# Designing a minibinder for a Lysobacter DUF4442 protein

The target is a DUF4442 domain-containing protein from Lysobacter.

Target sequence: MRSWHERLLGDLSGSLRRLAFLPEAWRYRIVSTALGRQSRYFRTHRLRIVHIAPGRISIGAANHRSLRNRAGALHAMAASVAGEYAAALVVAQHLPRGARLLVKSVHADFRAPLRGDVQAQACIDPEQIGAACAGAGGRLRVAMKVIDATGKAPVRGHVDVVWSSPSSTQDTGP

Starting binder: MKVYTLTVPGVSPTDGRRAQRQVDRALARRWPGVEFRDGDEQSITIEYPEDPDADTQEVTVTIVVAD

Co-folded model of the target and the binder:
């Protein structure tokens, strides 16, 4: 998954600012499409950005038949990946251009079956990221939850994210 | 409480639907009588390999099921 962190290091903040002349829904649609072109995982899991805020990102995942388990619920892996992207993006929006971000693991606790379409939500304190980005890189365990069509969050967990600053080492290439 | 850990080789790094089926089939082959998708009192942990540039990925899945 080499392209995962490099694709995610696109200038999300700059892209949203350049699109500020459009209504919010159009901006999210355009960024979701662009991210889907960079990441097949995002696209094949049928993910879309629903909301972006400095401390919170929400990722929608449709209960598409190709992603259902036998019980008709969104597959646990697809729900977990939605949380993964929410966590990665909520961190990535605060990183400097050229920073490298990697997801190391995803943990999801399923307390009840997911009903219908879902939204994965990841939350951070933006000031924690600012302090961590002052160094060579960082790591964070990002809390996440998955809200289903009933409005409840039967899935909760976390995502372990690591990143390196573009100034932390000289990347000399081949 | 029961813990099921399996490292699944050759998981698609790019196709989420194929990756999902590959993990499901590996779990079912290893533990054919166990239901992993009841969605109740269960946790899943997905661990990615240290080499993000591999052509295929070896994914470690840990499922914890309440008794």
């Amino acid at each position: 998954m080499r392209s995962w962190h490099e694709r995610l290091l696109g200038d999300l903040s700059g892209s949203l600012r350049r699109l500020a002349f459009l209504p919010e829904a159009w901006r999210y649609r355009i960024v979701s499409t662009a991210l889907g072109r960079q990441s097949r995982y995002f696209r094949t899991h049928r993910l879309r950005i629903v909301h972006i805020a400095p401390g919170r990102i929400s990722i929608g995942a449709a209960n598409h038949r190709s992603l259902r388990n036998r019980a008709g619920a969104l597959h646990a892996m697809a729900a977990s990946v939605a949380g993964e992207y929410a966590a990665a993006l909520v961190v990535a929006q605060h990183l400097p251009r050229g920073a490298r971000l990697l997801v190391k693991s995803v943990h999801a606790d399923f307390r009840a079956p997911l009903r219908g379409d879902v939204q994965a939500q990841a939350c951070i304190d933006p000031e924690q990221i600012g302090a961590a980005c002052a160094g060579a890189g960082g790591r964070l365990r990002v809390a996440m939850k998955v809200i289903d069509a009933t409005g409840k969050a039967p899935v909760r967990g976390h995502v372990d994210v690591v990143w390196s600053s573009p100034s932390s080492t000289q990347d000399t290439g081949p | 409480m029961k813990v099921y850990t399996l490292t699944v080789p050759g998981v698609s790094p790019t196709d989420g639907r194929r990756a999902q089926r590959q993990v499901d089939r590996a779990l079912a082959r290893r533990w054919p009588g166990v239901e992993f998708r009841d969605g109740d009192e269960q946790s899943i942990t997905i661990e990615y390999p240290e080499d993000p540039d591999a052509d295929t990925q070896e994914v470690t899945v840990t499922i914890v099921v309440a008794d």

Every structure and every effect on binding described here is a computer prediction, not a measurement.

## I46->V

Q: The starting binder is the first template, the design against which mutants are compared. What does I46->V do in its second strand?

A: Computed binding stays about level. Valine keeps the backbone hydrogen bond to target V106, which needs no particular side chain. Small contact gains along the strand accompany losses at the binder's first helix, and the template is unchanged.

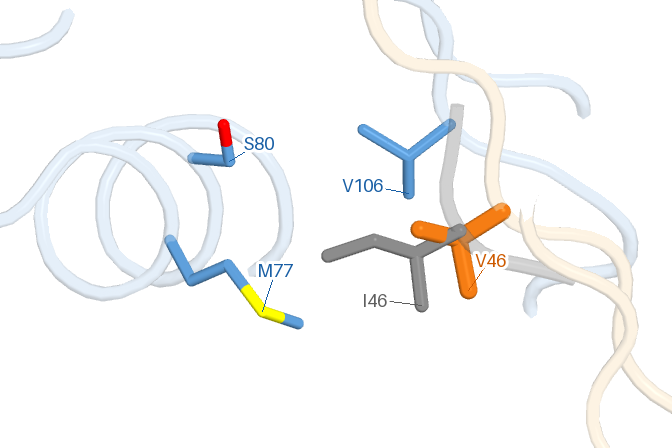
I46->V near target M77, S80 and V106, with the old side chain gray, the new one orange and target residues blue. Only one of the repeated predictions is pictured each time, with dashes for its possible hydrogen bonds; the description keeps to bonds found in a majority of the models.

## D40->N

Q: What follows from removing a charge in the binder loop before that strand, with D40->N?

A: Predicted affinity is much the same. Aspartate only grazes target F110 and R111, and asparagine grazes these and A112. The charge seems to matter little at such a distance, and D40 stays.

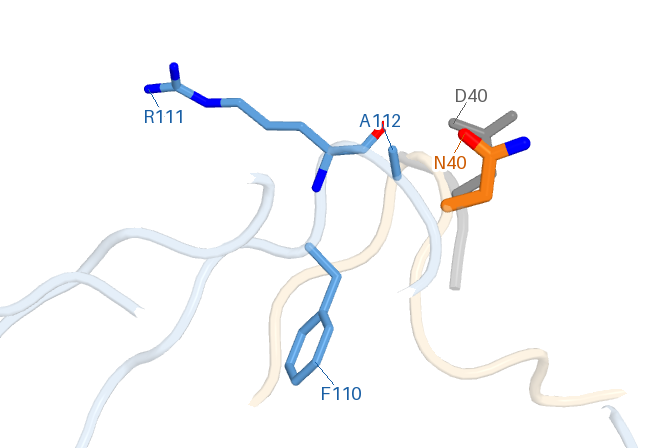
D40->N near target F110, R111 and A112.

## T14->D

Q: Does T14->D, in the loop before the binder's first helix, make a difference?

A: Computed binding hardly moves. Threonine rests against target R40, whereas aspartate makes only faint contact and forms no salt bridge. Opposite charges can be neighbors without pairing. The template keeps T14.

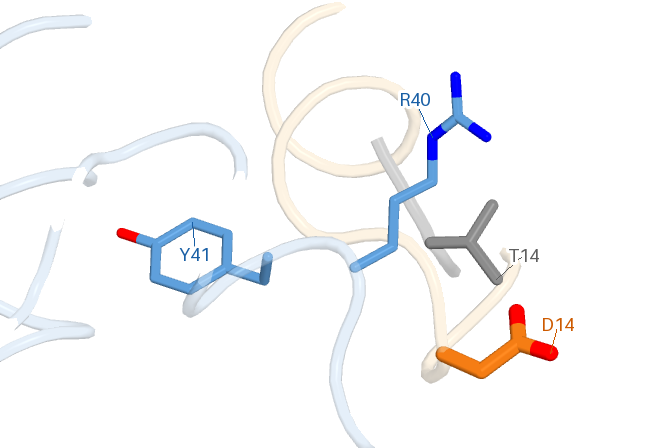
T14->D near target R40 and Y41.

## S12->Y

Q: How does the same binder loop take an aromatic ring, S12->Y?

A: Predicted affinity is essentially unchanged. Serine only brushes target Y41, while tyrosine lies against it, as does binder P13 in this mutant. Binder D24 loses its packing with target H75. The added contact brings no net benefit, so S12 remains.

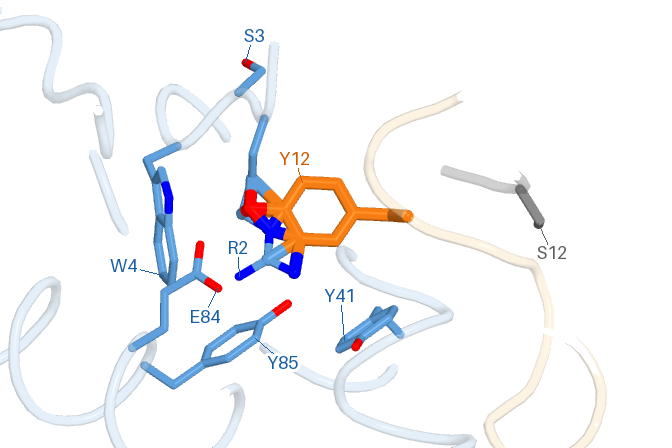
S12->Y, with the old binder laid onto the new pose, near target R2, W4, Y41 and E84.

## R17->Y and P52->E

Q: What happens when R17->Y in the binder's first helix joins P52->E in the loop after its second strand?

A: Computed binding holds steady. Arginine leans on target S66; tyrosine keeps that contact, reaches L67 and hydrogen bonds to R46 and S66. At binder position 52, glutamate trades proline's contacts with target R2 and L102 for one with M1. The effects could cancel or both be small, and neither substitution is kept.

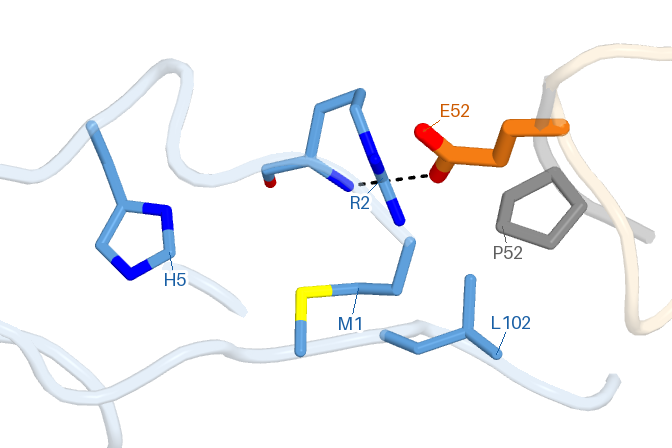
P52->E near target M1, R2, H5 and L102.

## E47->D

Q: What comes of shortening an acidic side chain in the binder's second strand, E47->D?

A: Computed binding goes up sharply, and this mutant becomes the template. Local contacts do not explain the gain, since both residues only skim target K104 and S105. Elsewhere, binder D38 settles against target A71 and P113, and binder Q42 against F110. The substitution may act indirectly, by changing how the binder sits.

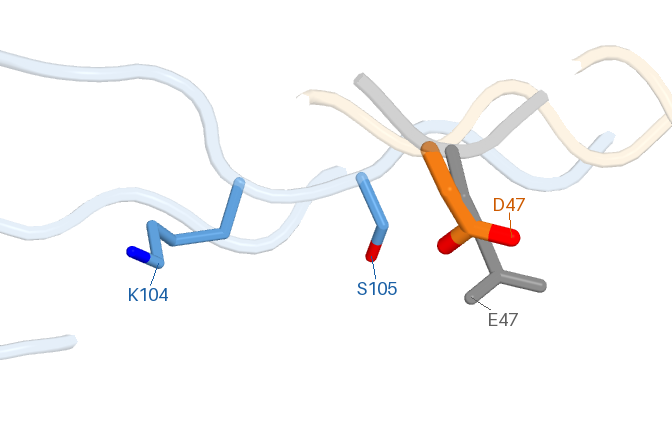
E47->D near target K104 and S105.

## Q20->L

Q: How does the binder's first helix respond to the hydrophobic substitution Q20->L?

A: Predicted affinity is lower, so Q20 stays. Leucine retains glutamine's contacts with target L67 and H75 and adds M77. However, binder D38 moves from target A71 and P113 to A76, and binder Q42 loses its packing with F110. Leucine may secure its local contact at a cost to the wider fit.

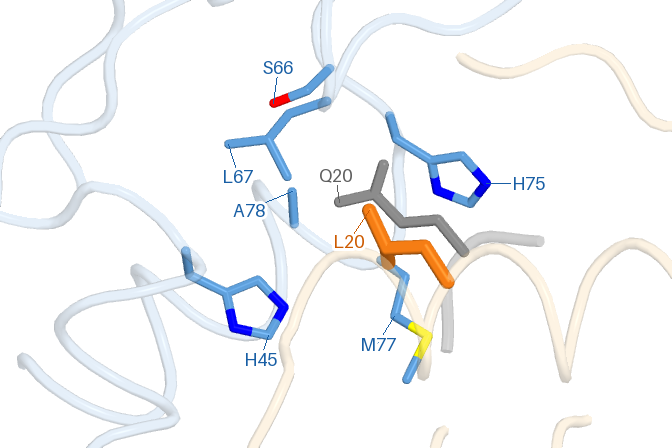
Q20->L near target L67, H75 and M77.

## G16->P and Q42->R

Q: What is the effect of G16->P in the binder's first helix together with Q42->R in its second strand?

A: Computed binding shows no clear change. Glycine's backbone hydrogen bond to target T44 gives way to proline packing against target H45. Arginine, like glutamine, lies against target F110 and keeps the backbone pairing with it. The pair is tolerated but not carried forward.

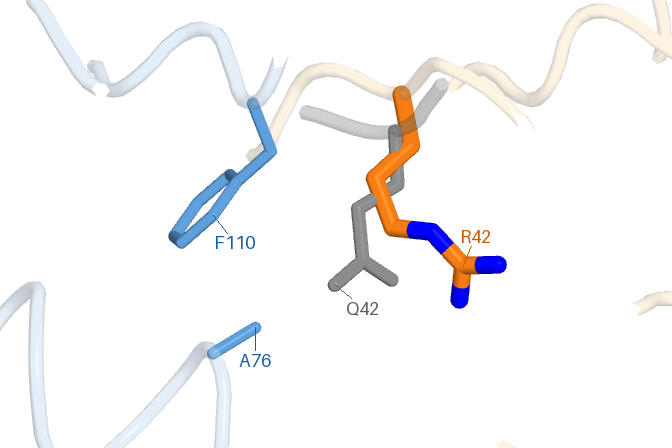
Q42->R near target A76 and F110.

## S43->T

Q: Does an extra methyl group in the binder's second strand, S43->T, matter?

A: Computed binding goes down steeply, and the template keeps serine. Serine rests against target D109; threonine hydrogen bonds to it and touches H107. Meanwhile, binder Q20 loses target L67, and binder D38 loses A71 and P113. The local contacts look favorable, so the cost may come from a shifted fit in this particular template.

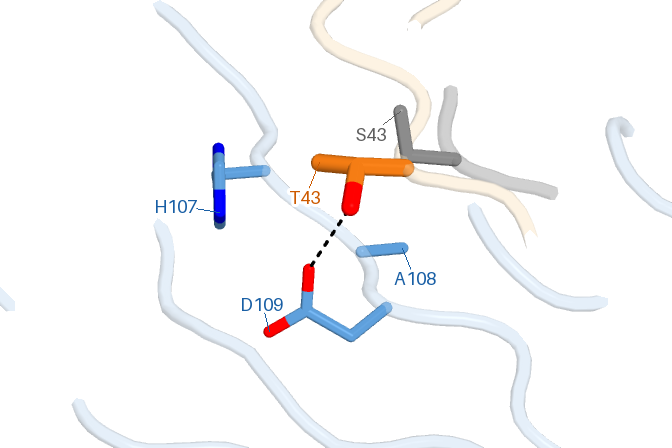
S43->T near target H107, A108 and D109.

## E50->D

Q: What about E50->D, which shortens an acid in the loop after the binder's second strand?

A: Predicted affinity is far lower, and E50 is retained. Both acids form a salt bridge with target K104, but with aspartate, binder D38 leaves target A71 and P113, and binder I44 leaves M77. Perhaps the shorter side chain can hold the bridge only by pulling the binder out of position.

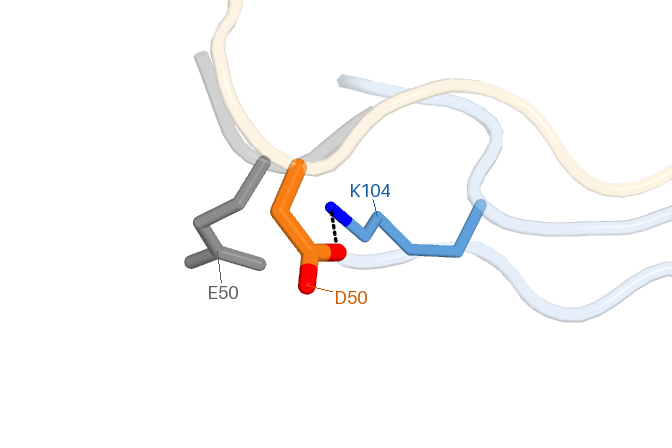
E50->D near target K104.

## I44->V

Q: What does trimming a hydrophobic residue in the binder's second strand, I44->V, change?

A: Computed binding is about the same. Valine keeps the backbone pairing with target A108 and the contact with F110, but lacks isoleucine's reach to A76 and M77. New contacts from binder Y48 to target R2 and from binder P49 to target M1 may compensate. The template keeps I44.

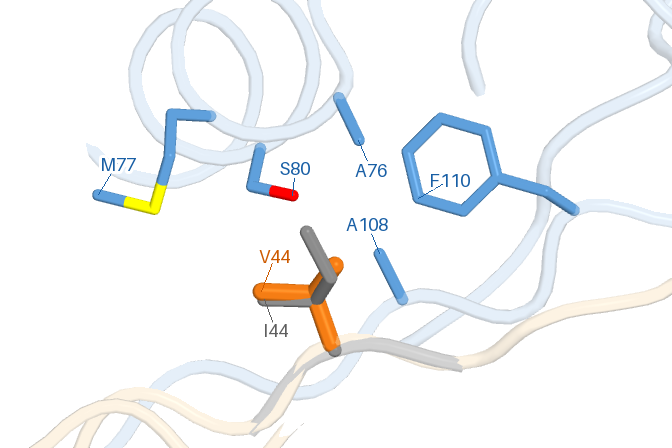
I44->V near target A76, M77, A108 and F110.

## S12->G and E41->Q

Q: How does the binder fare with S12->G in its early loop and E41->Q in its second strand?

A: Computed binding goes down, and both are set aside. Glycine, like serine, has only marginal contact with target Y41. Glutamine cannot form glutamate's salt bridge with target R111, and the binder's T14 and G16 lose their hydrogen bonds to target Y41 and T44. The missing bridge is a plausible cause, but glycine's flexibility could also contribute.

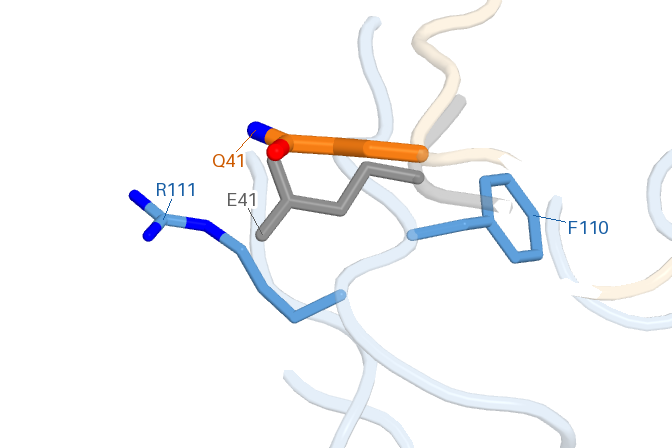
E41->Q near target F110 and R111.

## Q42->L

Q: What happens when Q42->L puts a hydrophobic side chain into the binder's second strand?

A: Predicted affinity is higher, making this the new template. Leucine preserves glutamine's backbone pairing and packing with target F110, and probably suits the nonpolar ring better. Binder F36 now meets target F110 and A112, and binder E35 forms a salt bridge with target R70. Binder D38 loses target A71 and P113, so those contacts are evidently not essential.

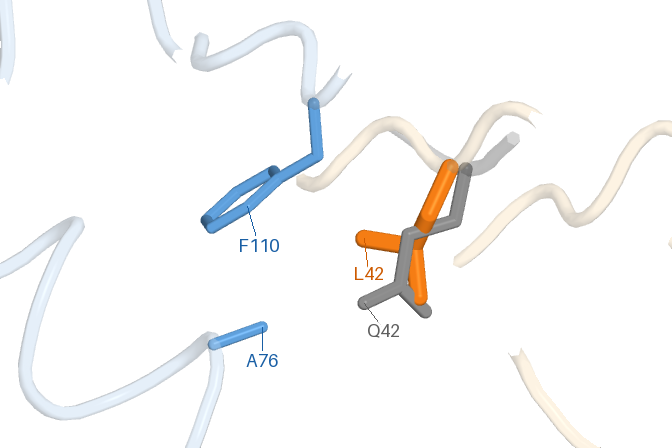
Q42->L near target A76 and F110.

## S43->K

Q: What does a positive charge at the next binder position, S43->K, bring?

A: Computed binding neither rises nor falls appreciably. Lysine lies against target D109, as serine does, without forming a salt bridge. Binder I44 trades target M77 for F110, and binder T45 loses its hydrogen bond to target H107. The substitution is not adopted.

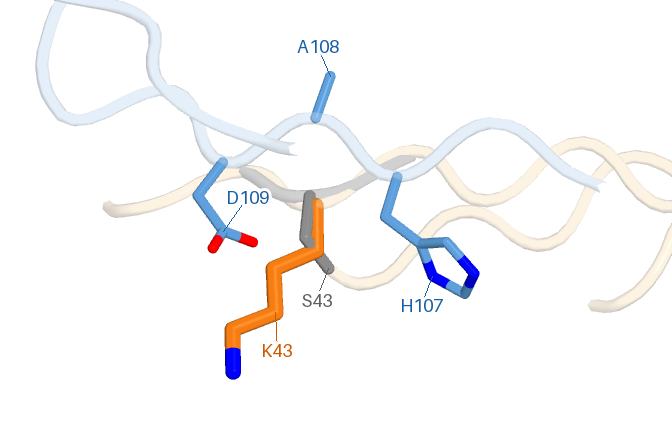
S43->K near target H107, A108 and D109.

## P52->G

Q: How does P52->G, in the loop after the binder's second strand, affect the design?

A: Predicted affinity is lower, so proline stays. In this template it only brushes target M1, and glycine makes no lasting contact. Farther away, binder F36 loses target F110, A112 and P113. Glutamate was tolerated here alongside R17->Y, so the trouble may be glycine's flexibility more than a strict need for proline.

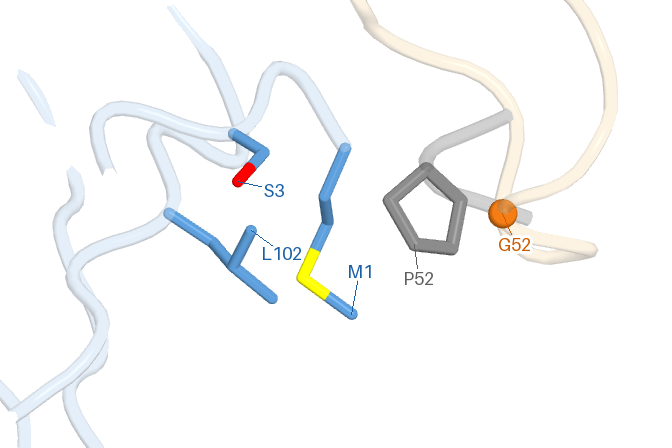
P52->G near target M1, S3 and L102.

## P13->S and S43->T

Q: What results from combining P13->S in the binder's early loop with S43->T in its second strand?

A: Computed binding goes up, and this mutant becomes the template. Serine at 13 gives up proline's backbone hydrogen bond to target R2 and only grazes R2 and Y41. Threonine at 43 replaces packing against target D109 with a hydrogen bond, while binder I44 trades target M77 for F110.

Neither substitution can be credited alone. S43->T by itself sharply lowered predicted affinity before L42 was present, so its effect appears to depend on the rest of the binder.

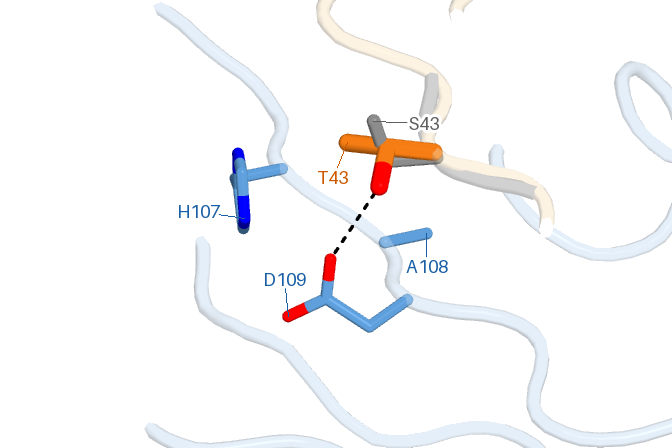
S43->T near target H107, A108 and D109.

## The resulting design

The best design carries E47->D, Q42->L, P13->S and S43->T. Its predicted affinity is far higher than the starting binder's, and its interface is modelled with confidence.

Final binder: MKVYTLTVPGVSSTDGRRAQRQVDRALARRWPGVEFRDGDELTITIDYPEDPDADTQEVTVTIVVAD

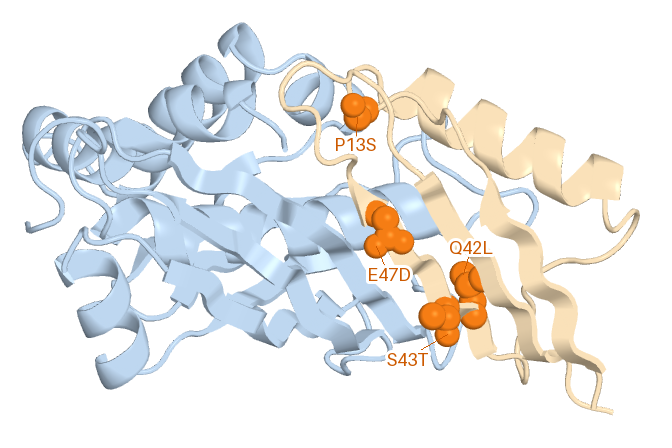
The whole final complex, with the target pale blue, the binder pale orange and side chains that differ from the start as orange spheres.

## What this target wants from a binder

The predictions favor a binder strand that pairs with the target's own, with binder positions 42, 44, 46 and 48 hydrogen bonding to the backbone of target F110, A108, V106 and K104. Hydrophobic side chains suit this row. Leucine at 42 lies against target F110, joined by binder F36, and isoleucine or valine serves at 44 and 46. Binder Y48 both packs against and hydrogen bonds to target R2 and E84.

The intervening binder positions are polar. T43 and T45 hydrogen bond to target D109 and H107, though threonine at 43 is favored only in combination. Side-chain length matters among the acids: the predictions prefer aspartate at 47 but glutamate at 50, opposite target K104. Binder E41, E35 and D15 pair with target R111, R70 and R40.

The binder's first helix supplies another contact surface, with G16 at target T44, Q20 at L67 and H75, V23 at M77, and D24 at H75.

The predictions argue against leucine at binder position 20, aspartate at 50, glycine at 52, and S12->G combined with E41->Q. Extra local contacts often leave computed binding level or lower, so each substitution is best judged by the fit of the whole interface.